The binder covers a largely helical surface of the DNA/RNA-binding protein Alba, together with an adjoining strand and loop. Nonpolar side chains occupy the middle of this surface, and polar and charged groups surround them. The binder is a helical minibinder of 77 residues.

Target sequence: MAEKINETGKKKDDNVIFVGKKGVMAYVLATVTQFNESDEVVIKARGRSINRAVDVAEIVRNRFVVGAVPSVEIGTEEIKGDDGTVNVSTIEITLTKI

Starting binder sequence: SDYPIEQLKRHFRRLARSGPGGIERAKAFLRKMERLLERLKRDAERSGDPTLLRYAREFEEAVQKIHRYVEELEREQ

Predicted starting complex, target first:
Amino acid sequence: MAEKINETGKKKDDNVIFVGKKGVMAYVLATVTQFNESDEVVIKARGRSINRAVDVAEIVRNRFVVGAVPSVEIGTEEIKGDDGTVNVSTIEITLTKI
Amino acid sequence: SDYPIEQLKRHFRRLARSGPGGIERAKAFLRKMERLLERLKRDAERSGDPTLLRYAREFEEAVQKIHRYVEELEREQ
């Protein structure tokens, strides 16, 4: 389900690709497709999926949306576990089409 | 479920439903994806790189799913 607005004032959550455990090229294709509707796409990942998000971003900007400029934000999020919260590393890679 | 494929389907649906000529724009974008796939397949075959061959296979599978979906969208018009 797509979120229509972000209460924090961010532009659109529908330009965000969350990278998980699926094949790299499915995420690449999703990112390329989103560029048909946006000049900017955000690739997000947590923990062990971070490496895959970097792979996705690099494939997109070097082979599919050539010249797209990357901007990287790293962070930490608390997520709920069984008996409390755990901290997990995060990455947000924003690709901007020139 | 295959979330990236569902996200792809949503984009194509929005494009197909974007007014007069939407389905033709969706088909044009699909043809662009098919051309990119063909270039990737040629590069993979020429190089013999196992990683590039795997990428080409994954990309082809996704494009085939989208191709069938666009055909469904056209029939629904």

All structures and outcomes described here come from computed predictions of the interface, and none from measurement. Each mutant is compared with the parent sequence, meaning the best design up to that point, and mutations always refer to the binder.

## Y55L in helix 3

Binder Y55 lies against the target's V24, M25 and I59, and Y55L replaces its ring with a smaller, branched side chain. The mutant ranks lower than the starting sequence. No reliable bound arrangement is predicted, so the leucine's contacts are unknown, but it may be unable to cover this nonpolar patch as tyrosine does.

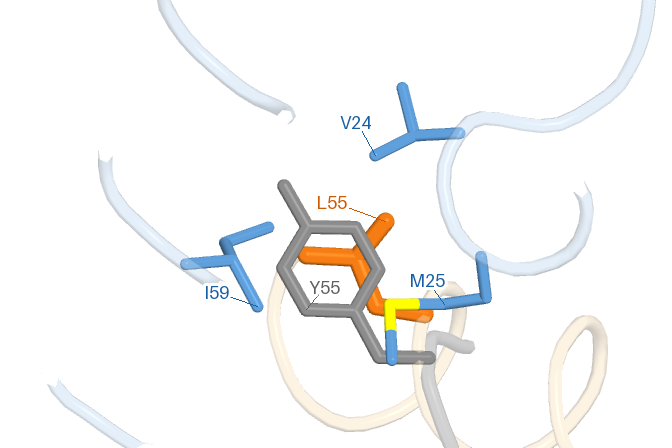
Y55L, with the old side chain in gray, the new one in orange and target residues V24, M25 and I59 in blue. Only one of the repeated predictions is pictured each time, with dashes for its possible hydrogen bonds; the discussion ignores those that don't recur across predictions.

## E58G in helix 3

E58G removes the side chain of a glutamate that touches target G23 and M25 and hydrogen bonds to the M25 backbone. The modelled interface deteriorates, and the binder cannot be placed with confidence. Glycine offers little contact surface and tends to destabilize helices, either of which could contribute.

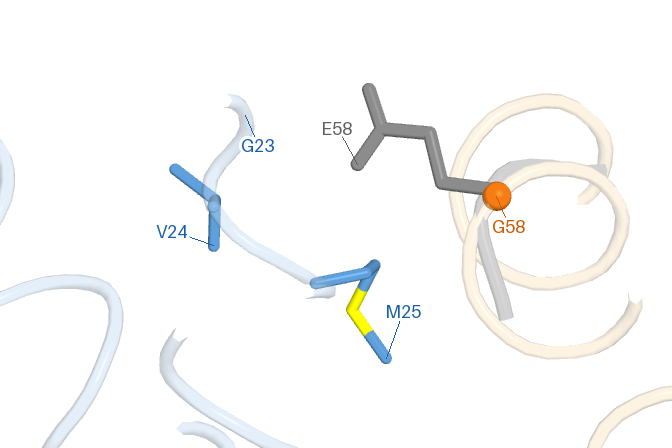
E58G beside target G23, V24 and M25.

## F59V in helix 3

Binder F59 sits among the target's M25, L29 and F64. Changing it to valine is expected to reduce affinity. The prediction gives no trustworthy complex to inspect, although a short side chain probably cannot span these hydrophobic residues as an aromatic ring can.

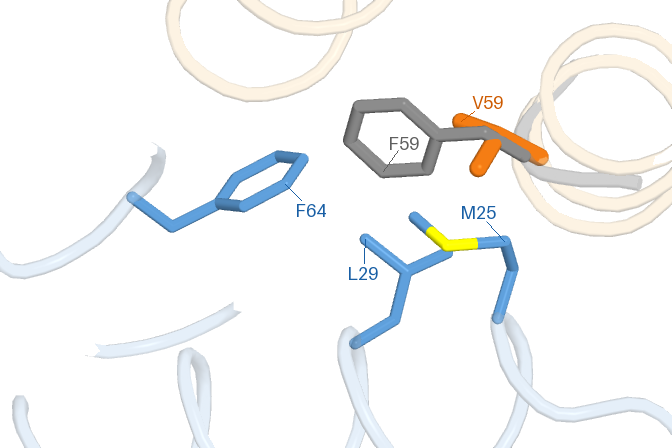
F59V with target M25, L29 and F64.

## M33H in helix 2

Binder M33 rests on target L29, and M33H exchanges its flexible chain for a polar ring. The modelled interface improves greatly. Histidine keeps the contact with L29 and adds a hydrogen bond to target T33, while binder D2 gains one to target Y27. The ring plausibly suits a spot where a nonpolar side chain and a hydroxyl lie together, because it can engage both. M33H is carried forward into the parent sequence.

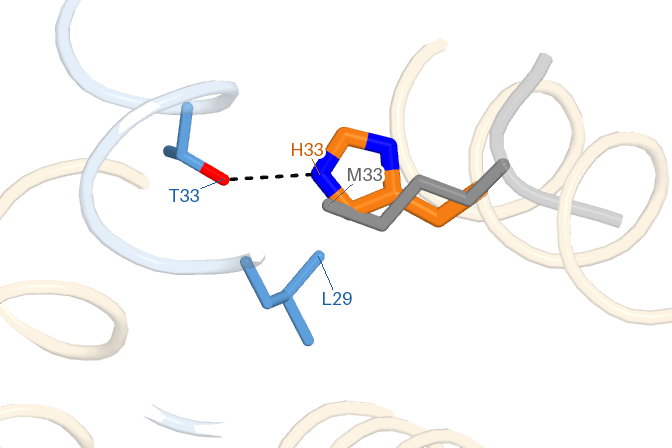
M33H next to target L29 and T33.

## Y55W in helix 3

Y55W enlarges the aromatic side chain that meets target V24, M25 and I59. This mutant ranks lower than its parent. Tryptophan still reaches M25 and I59 but loses V24. Elsewhere, the backbone of binder S1 gains a hydrogen bond to target K22, and binder D2 loses its bond to target Y27. Since leucine also ranks lower, the patch appears to select for the shape of tyrosine more than for hydrophobic bulk.

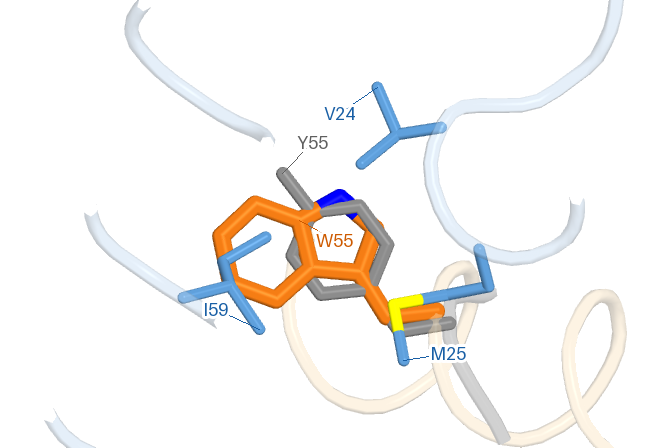
Y55W with target V24, M25 and I59.

## A62Y in helix 3

Binder A62 only grazes target L29, and A62Y puts a large ring in place of its methyl group. The mutation is expected to reduce affinity. Tyrosine reaches target A26, but the bond from binder D2 to target Y27 disappears, as do the salt bridges from binder R10 and R14 to target D14. The added bulk may shift the binder enough to disturb polar contacts elsewhere.

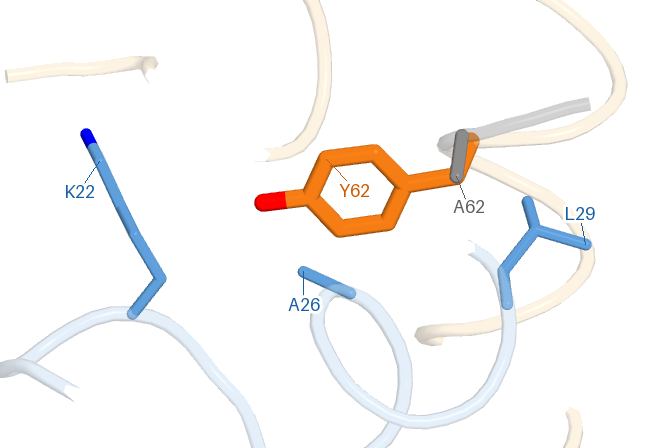
A62Y near target K22, A26 and L29.

## R14N in helix 1

Binder R14 lies along target K10 and forms salt bridges with target D14 and E37. With a short, neutral asparagine in its place, the modelled interface deteriorates sharply. The new residue holds no stable contact, and the hydrogen bonds from binder D2 to target Y27 and from binder Q7 to the target V16 backbone are lost. Spanning the two acidic groups probably takes both the length and the charge of arginine.

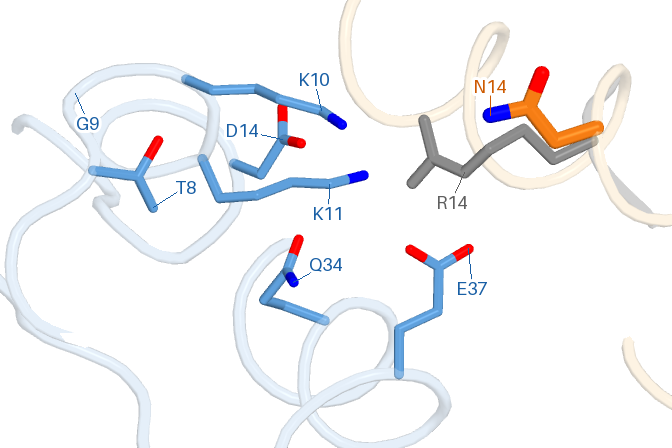
R14N with target residues including K10, D14 and E37.

## R10Y in helix 1

R10Y replaces an arginine that pairs with target D14 and also touches target K11, close to that lysine's like charge. The mutant ranks far lower. Tyrosine finds no lasting partner, and binder R14 also loses its salt bridge to target D14. Any relief of repulsion from the lysine seems to be outweighed by the lost attraction to the aspartate.

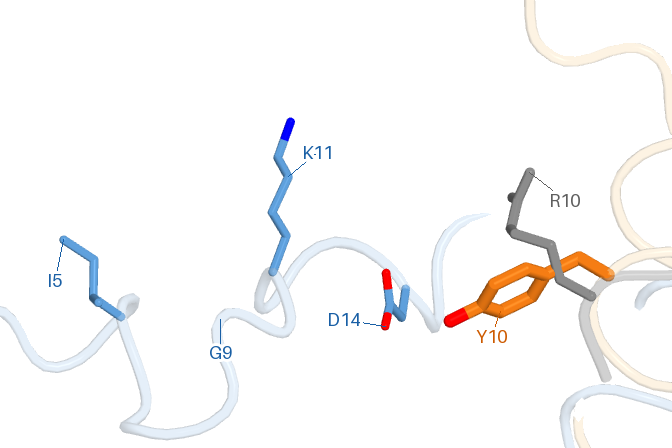
R10Y alongside target I5, G9, K11 and D14.

## Q7D in helix 1

Binder Q7 hydrogen bonds to the backbone of target V16, in a strand. Substituting aspartate is expected to reduce affinity substantially. The new side chain makes no persistent contact, and binder R10 and R14 both lose their salt bridges to target D14. Aspartate is shorter than glutamine and lacks its amide donor, and its negative charge may be unwelcome near the target's acidic residues.

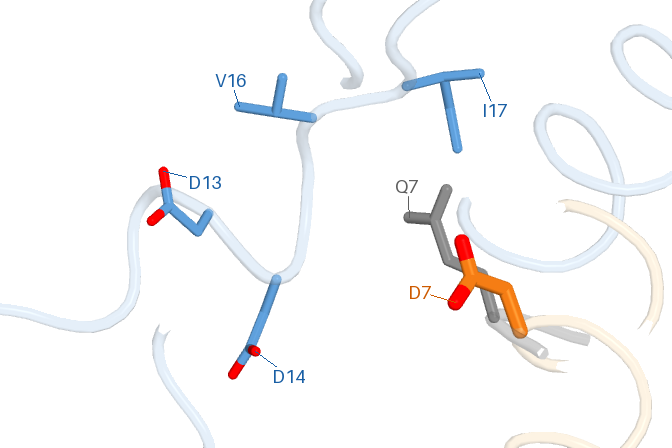
Q7D beside target D13, D14, V16 and I17.

## Y3M in the N-terminal loop

Y3M alters a binder loop residue that has no consistent contact with the target. The ranking is essentially unchanged, and the parent sequence is retained. Methionine likewise stays unengaged, although neighbouring binder D2 now touches target K22. This side chain appears to contribute little to the interface.

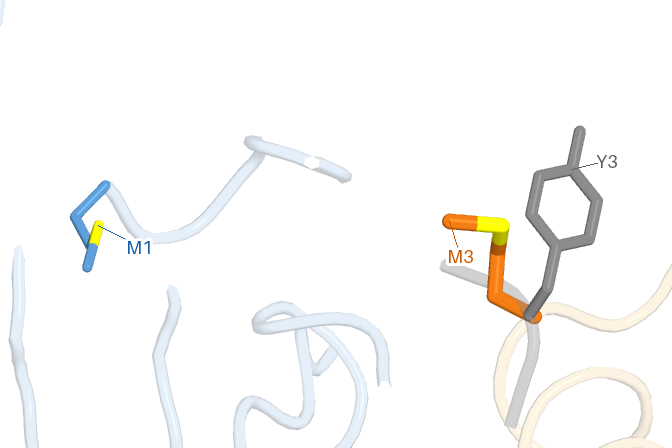
Y3M shown with target M1.

## R10N in helix 1

R10N puts a small amide in place of the arginine that contacts target K11 and bridges to target D14. The modelled interface deteriorates. Asparagine makes no sustained contact, binder R14 loses its bridge to target D14, and binder D2 loses its bond to target Y27. An aromatic and a small polar replacement thus both disrupt the same pair of salt bridges, which suggests that a long, positive side chain is what matters here.

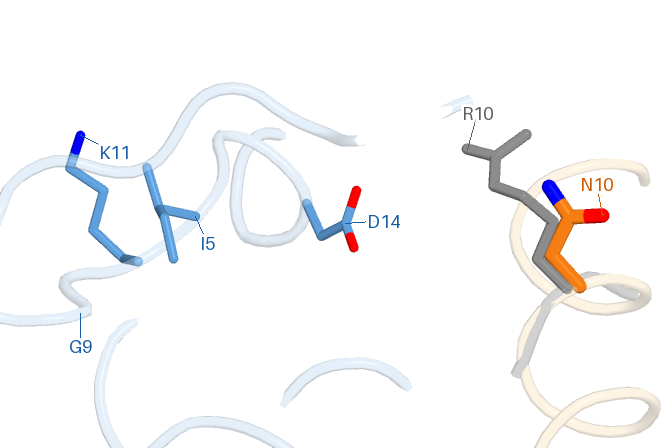
R10N with target I5, G9, K11 and D14.

## L8T in helix 1

Binder L8 presses against L29, A30 and T33 on a target helix, and L8T introduces a smaller residue bearing a hydroxyl. The mutation is expected to enhance affinity greatly. Threonine keeps target L29 and T33 but no longer touches A30. Binder I5 now meets target A26, while binder E58 loses a hydrogen bond to the target V24 backbone. The threonine shows no hydrogen bond to the target, so the benefit may come from its size, which could let helix 1 settle more closely. L8T joins M33H in the parent sequence.

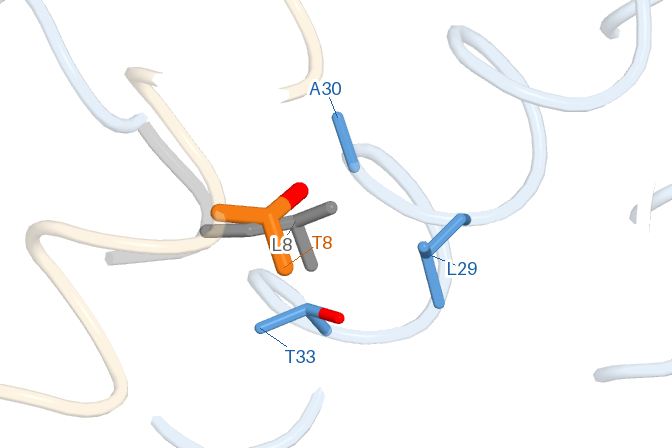
L8T against target L29, A30 and T33.

## H11Y in helix 1

In the new parent, binder H11 contacts target T33, N36 and E37 and hydrogen bonds to N36. The tyrosine mutant ranks about level with it and is not adopted. Tyrosine reproduces all of these interactions, so either polar ring seems able to serve.

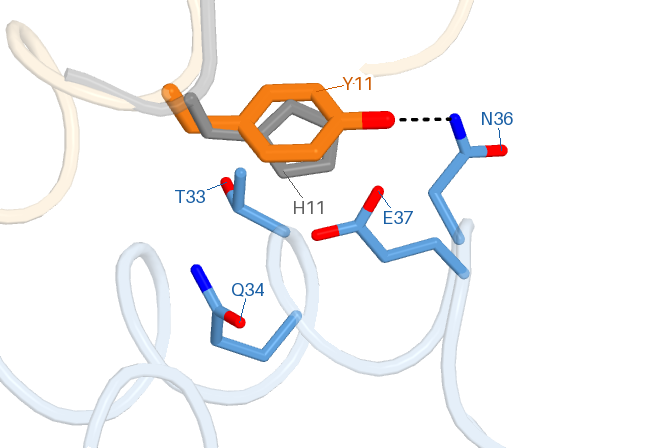
H11Y among target T33, Q34, N36 and E37.

## L40P in helix 2

Binder L40 makes only glancing contact with target M25, R63 and F64. When it becomes proline, the modelled interface deteriorates. Proline still brushes R63 and F64, but binder L52 loses its contact with target R63. Because proline lacks the backbone amide hydrogen that helps hold a helix together, the likely cost is a distortion of the binder itself.

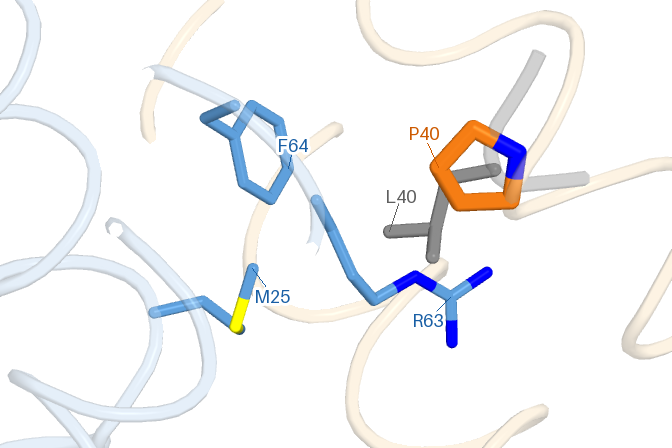
L40P near target M25, R63 and F64.

## F59Y in helix 3

F59Y adds a hydroxyl to the ring that lies among target M25, L29 and F64. Predicted affinity stays about the same, and the parent sequence stands. Tyrosine keeps the same partners, and binder H33 gains a contact with target V32. Taken with F59V, this suggests that the position needs a side chain of aromatic size and tolerates a polar tip.

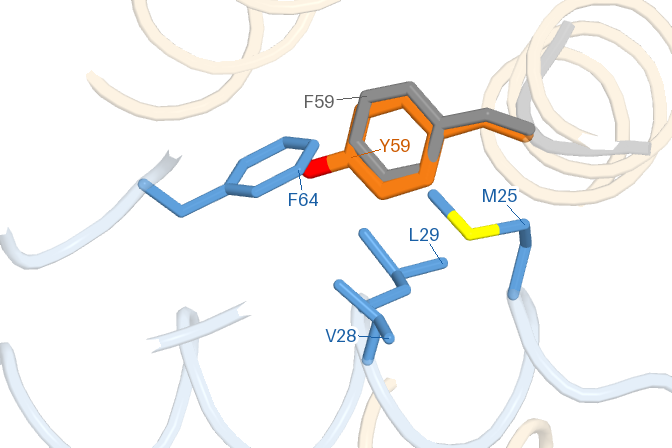
F59Y with target M25, V28, L29 and F64.

## E58I in helix 3

In the current parent, binder E58 simply rests against target M25. Replacing it with isoleucine gives a mutant that ranks lower. Isoleucine also touches M25, and binder D2 gains packing against target Y27, so the contacts do not explain the result. With glycine also disfavored, one possibility is that the position prefers a polar residue that sits well in a helix.

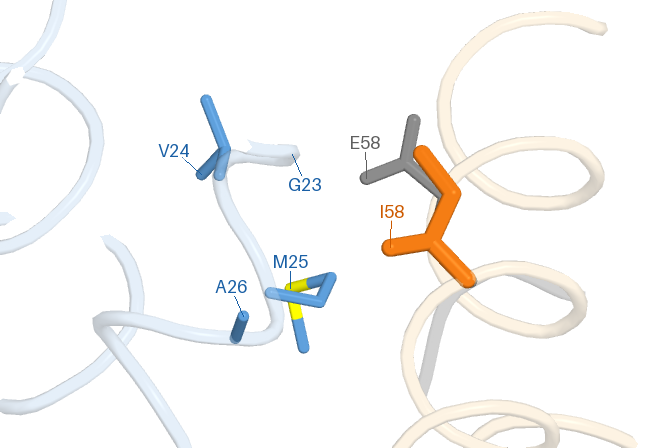
E58I beside target G23, V24, M25 and A26.

## D2W in the N-terminal loop

Binder D2 touches target G20 and hydrogen bonds to target Y27 and the backbone of target K21. Exchanging it for tryptophan leaves the ranking much as it was, and the mutation is not kept. The indole lies against target F18 instead, and binder Y3 meets target K22. New packing may offset the lost hydrogen bonds, or this loop may contribute little in either form.

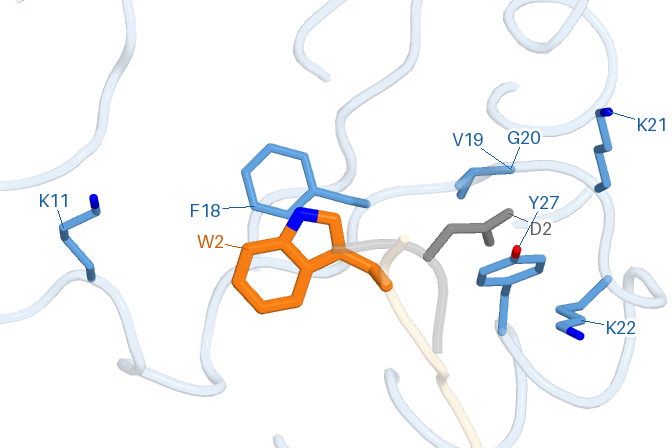
D2W with target residues including F18, G20, K21, K22 and Y27.

## L36V in helix 2

L36V shortens a binder side chain that leans on target F64. The modelled interface neither improves nor deteriorates appreciably, so the parent sequence is kept. Valine still reaches F64, binder E58 regains its hydrogen bond to the target V24 backbone, and binder V63 contacts target L29. Either aliphatic residue appears adequate here.

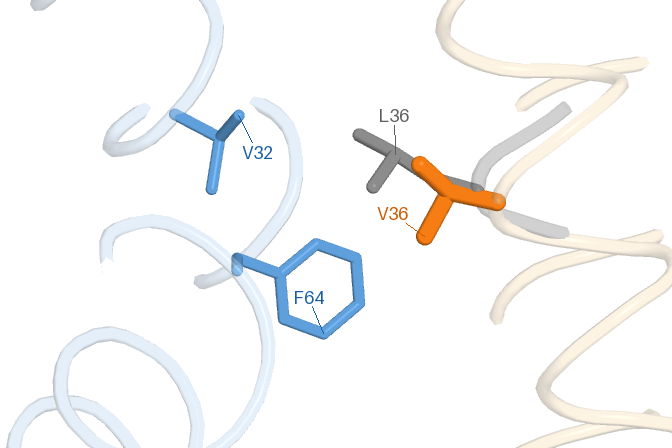
L36V next to target V32 and F64.

## What the Alba surface favors

The best design carries M33H and L8T. It ranks far higher than the starting sequence, and its interface is predicted with confidence.

Final binder sequence: SDYPIEQTKRHFRRLARSGPGGIERAKAFLRKHERLLERLKRDAERSGDPTLLRYAREFEEAVQKIHRYVEELEREQ

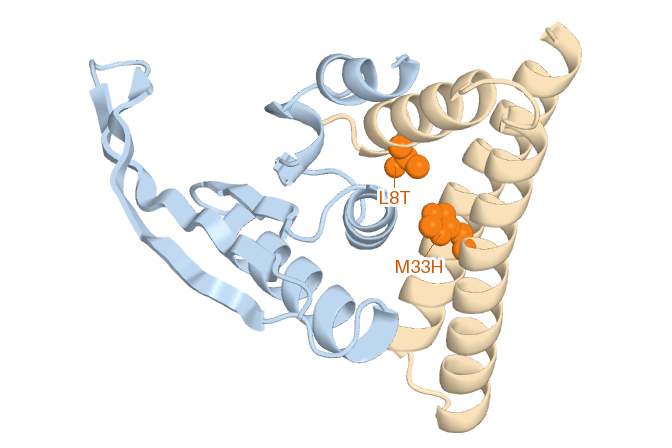
The whole final complex, with the target in pale blue, the binder in pale orange and the side chains changed by L8T and M33H as orange spheres.

The predictions favor aromatic cover for the hydrophobic patch formed by target V24, M25, L29, I59 and F64. Binder position 55 does best with tyrosine among the residues tried, position 59 accepts phenylalanine or tyrosine, and position 36 takes leucine or valine. Where target L29 gives way to the more polar T33 and N36, the preference is for side chains that combine packing with polarity: threonine at binder position 8, histidine at 33, and histidine or tyrosine at 11.

Along the acidic edge, the predictions favor arginine at binder positions 10 and 14, both pairing with target D14 and the latter also with target E37, and glutamine at binder position 7 to hydrogen bond to the target backbone. Glutamate is preferred at binder position 58, for reasons that remain uncertain, whereas loop positions 2 and 3 tolerate the mutations tried. The changes to avoid in the binder, according to these models, are removing either arginine, placing aspartate at 7, shrinking the rings at 55 or 59, adding bulk at 55 or 62, and introducing glycine at 58 or proline at 40.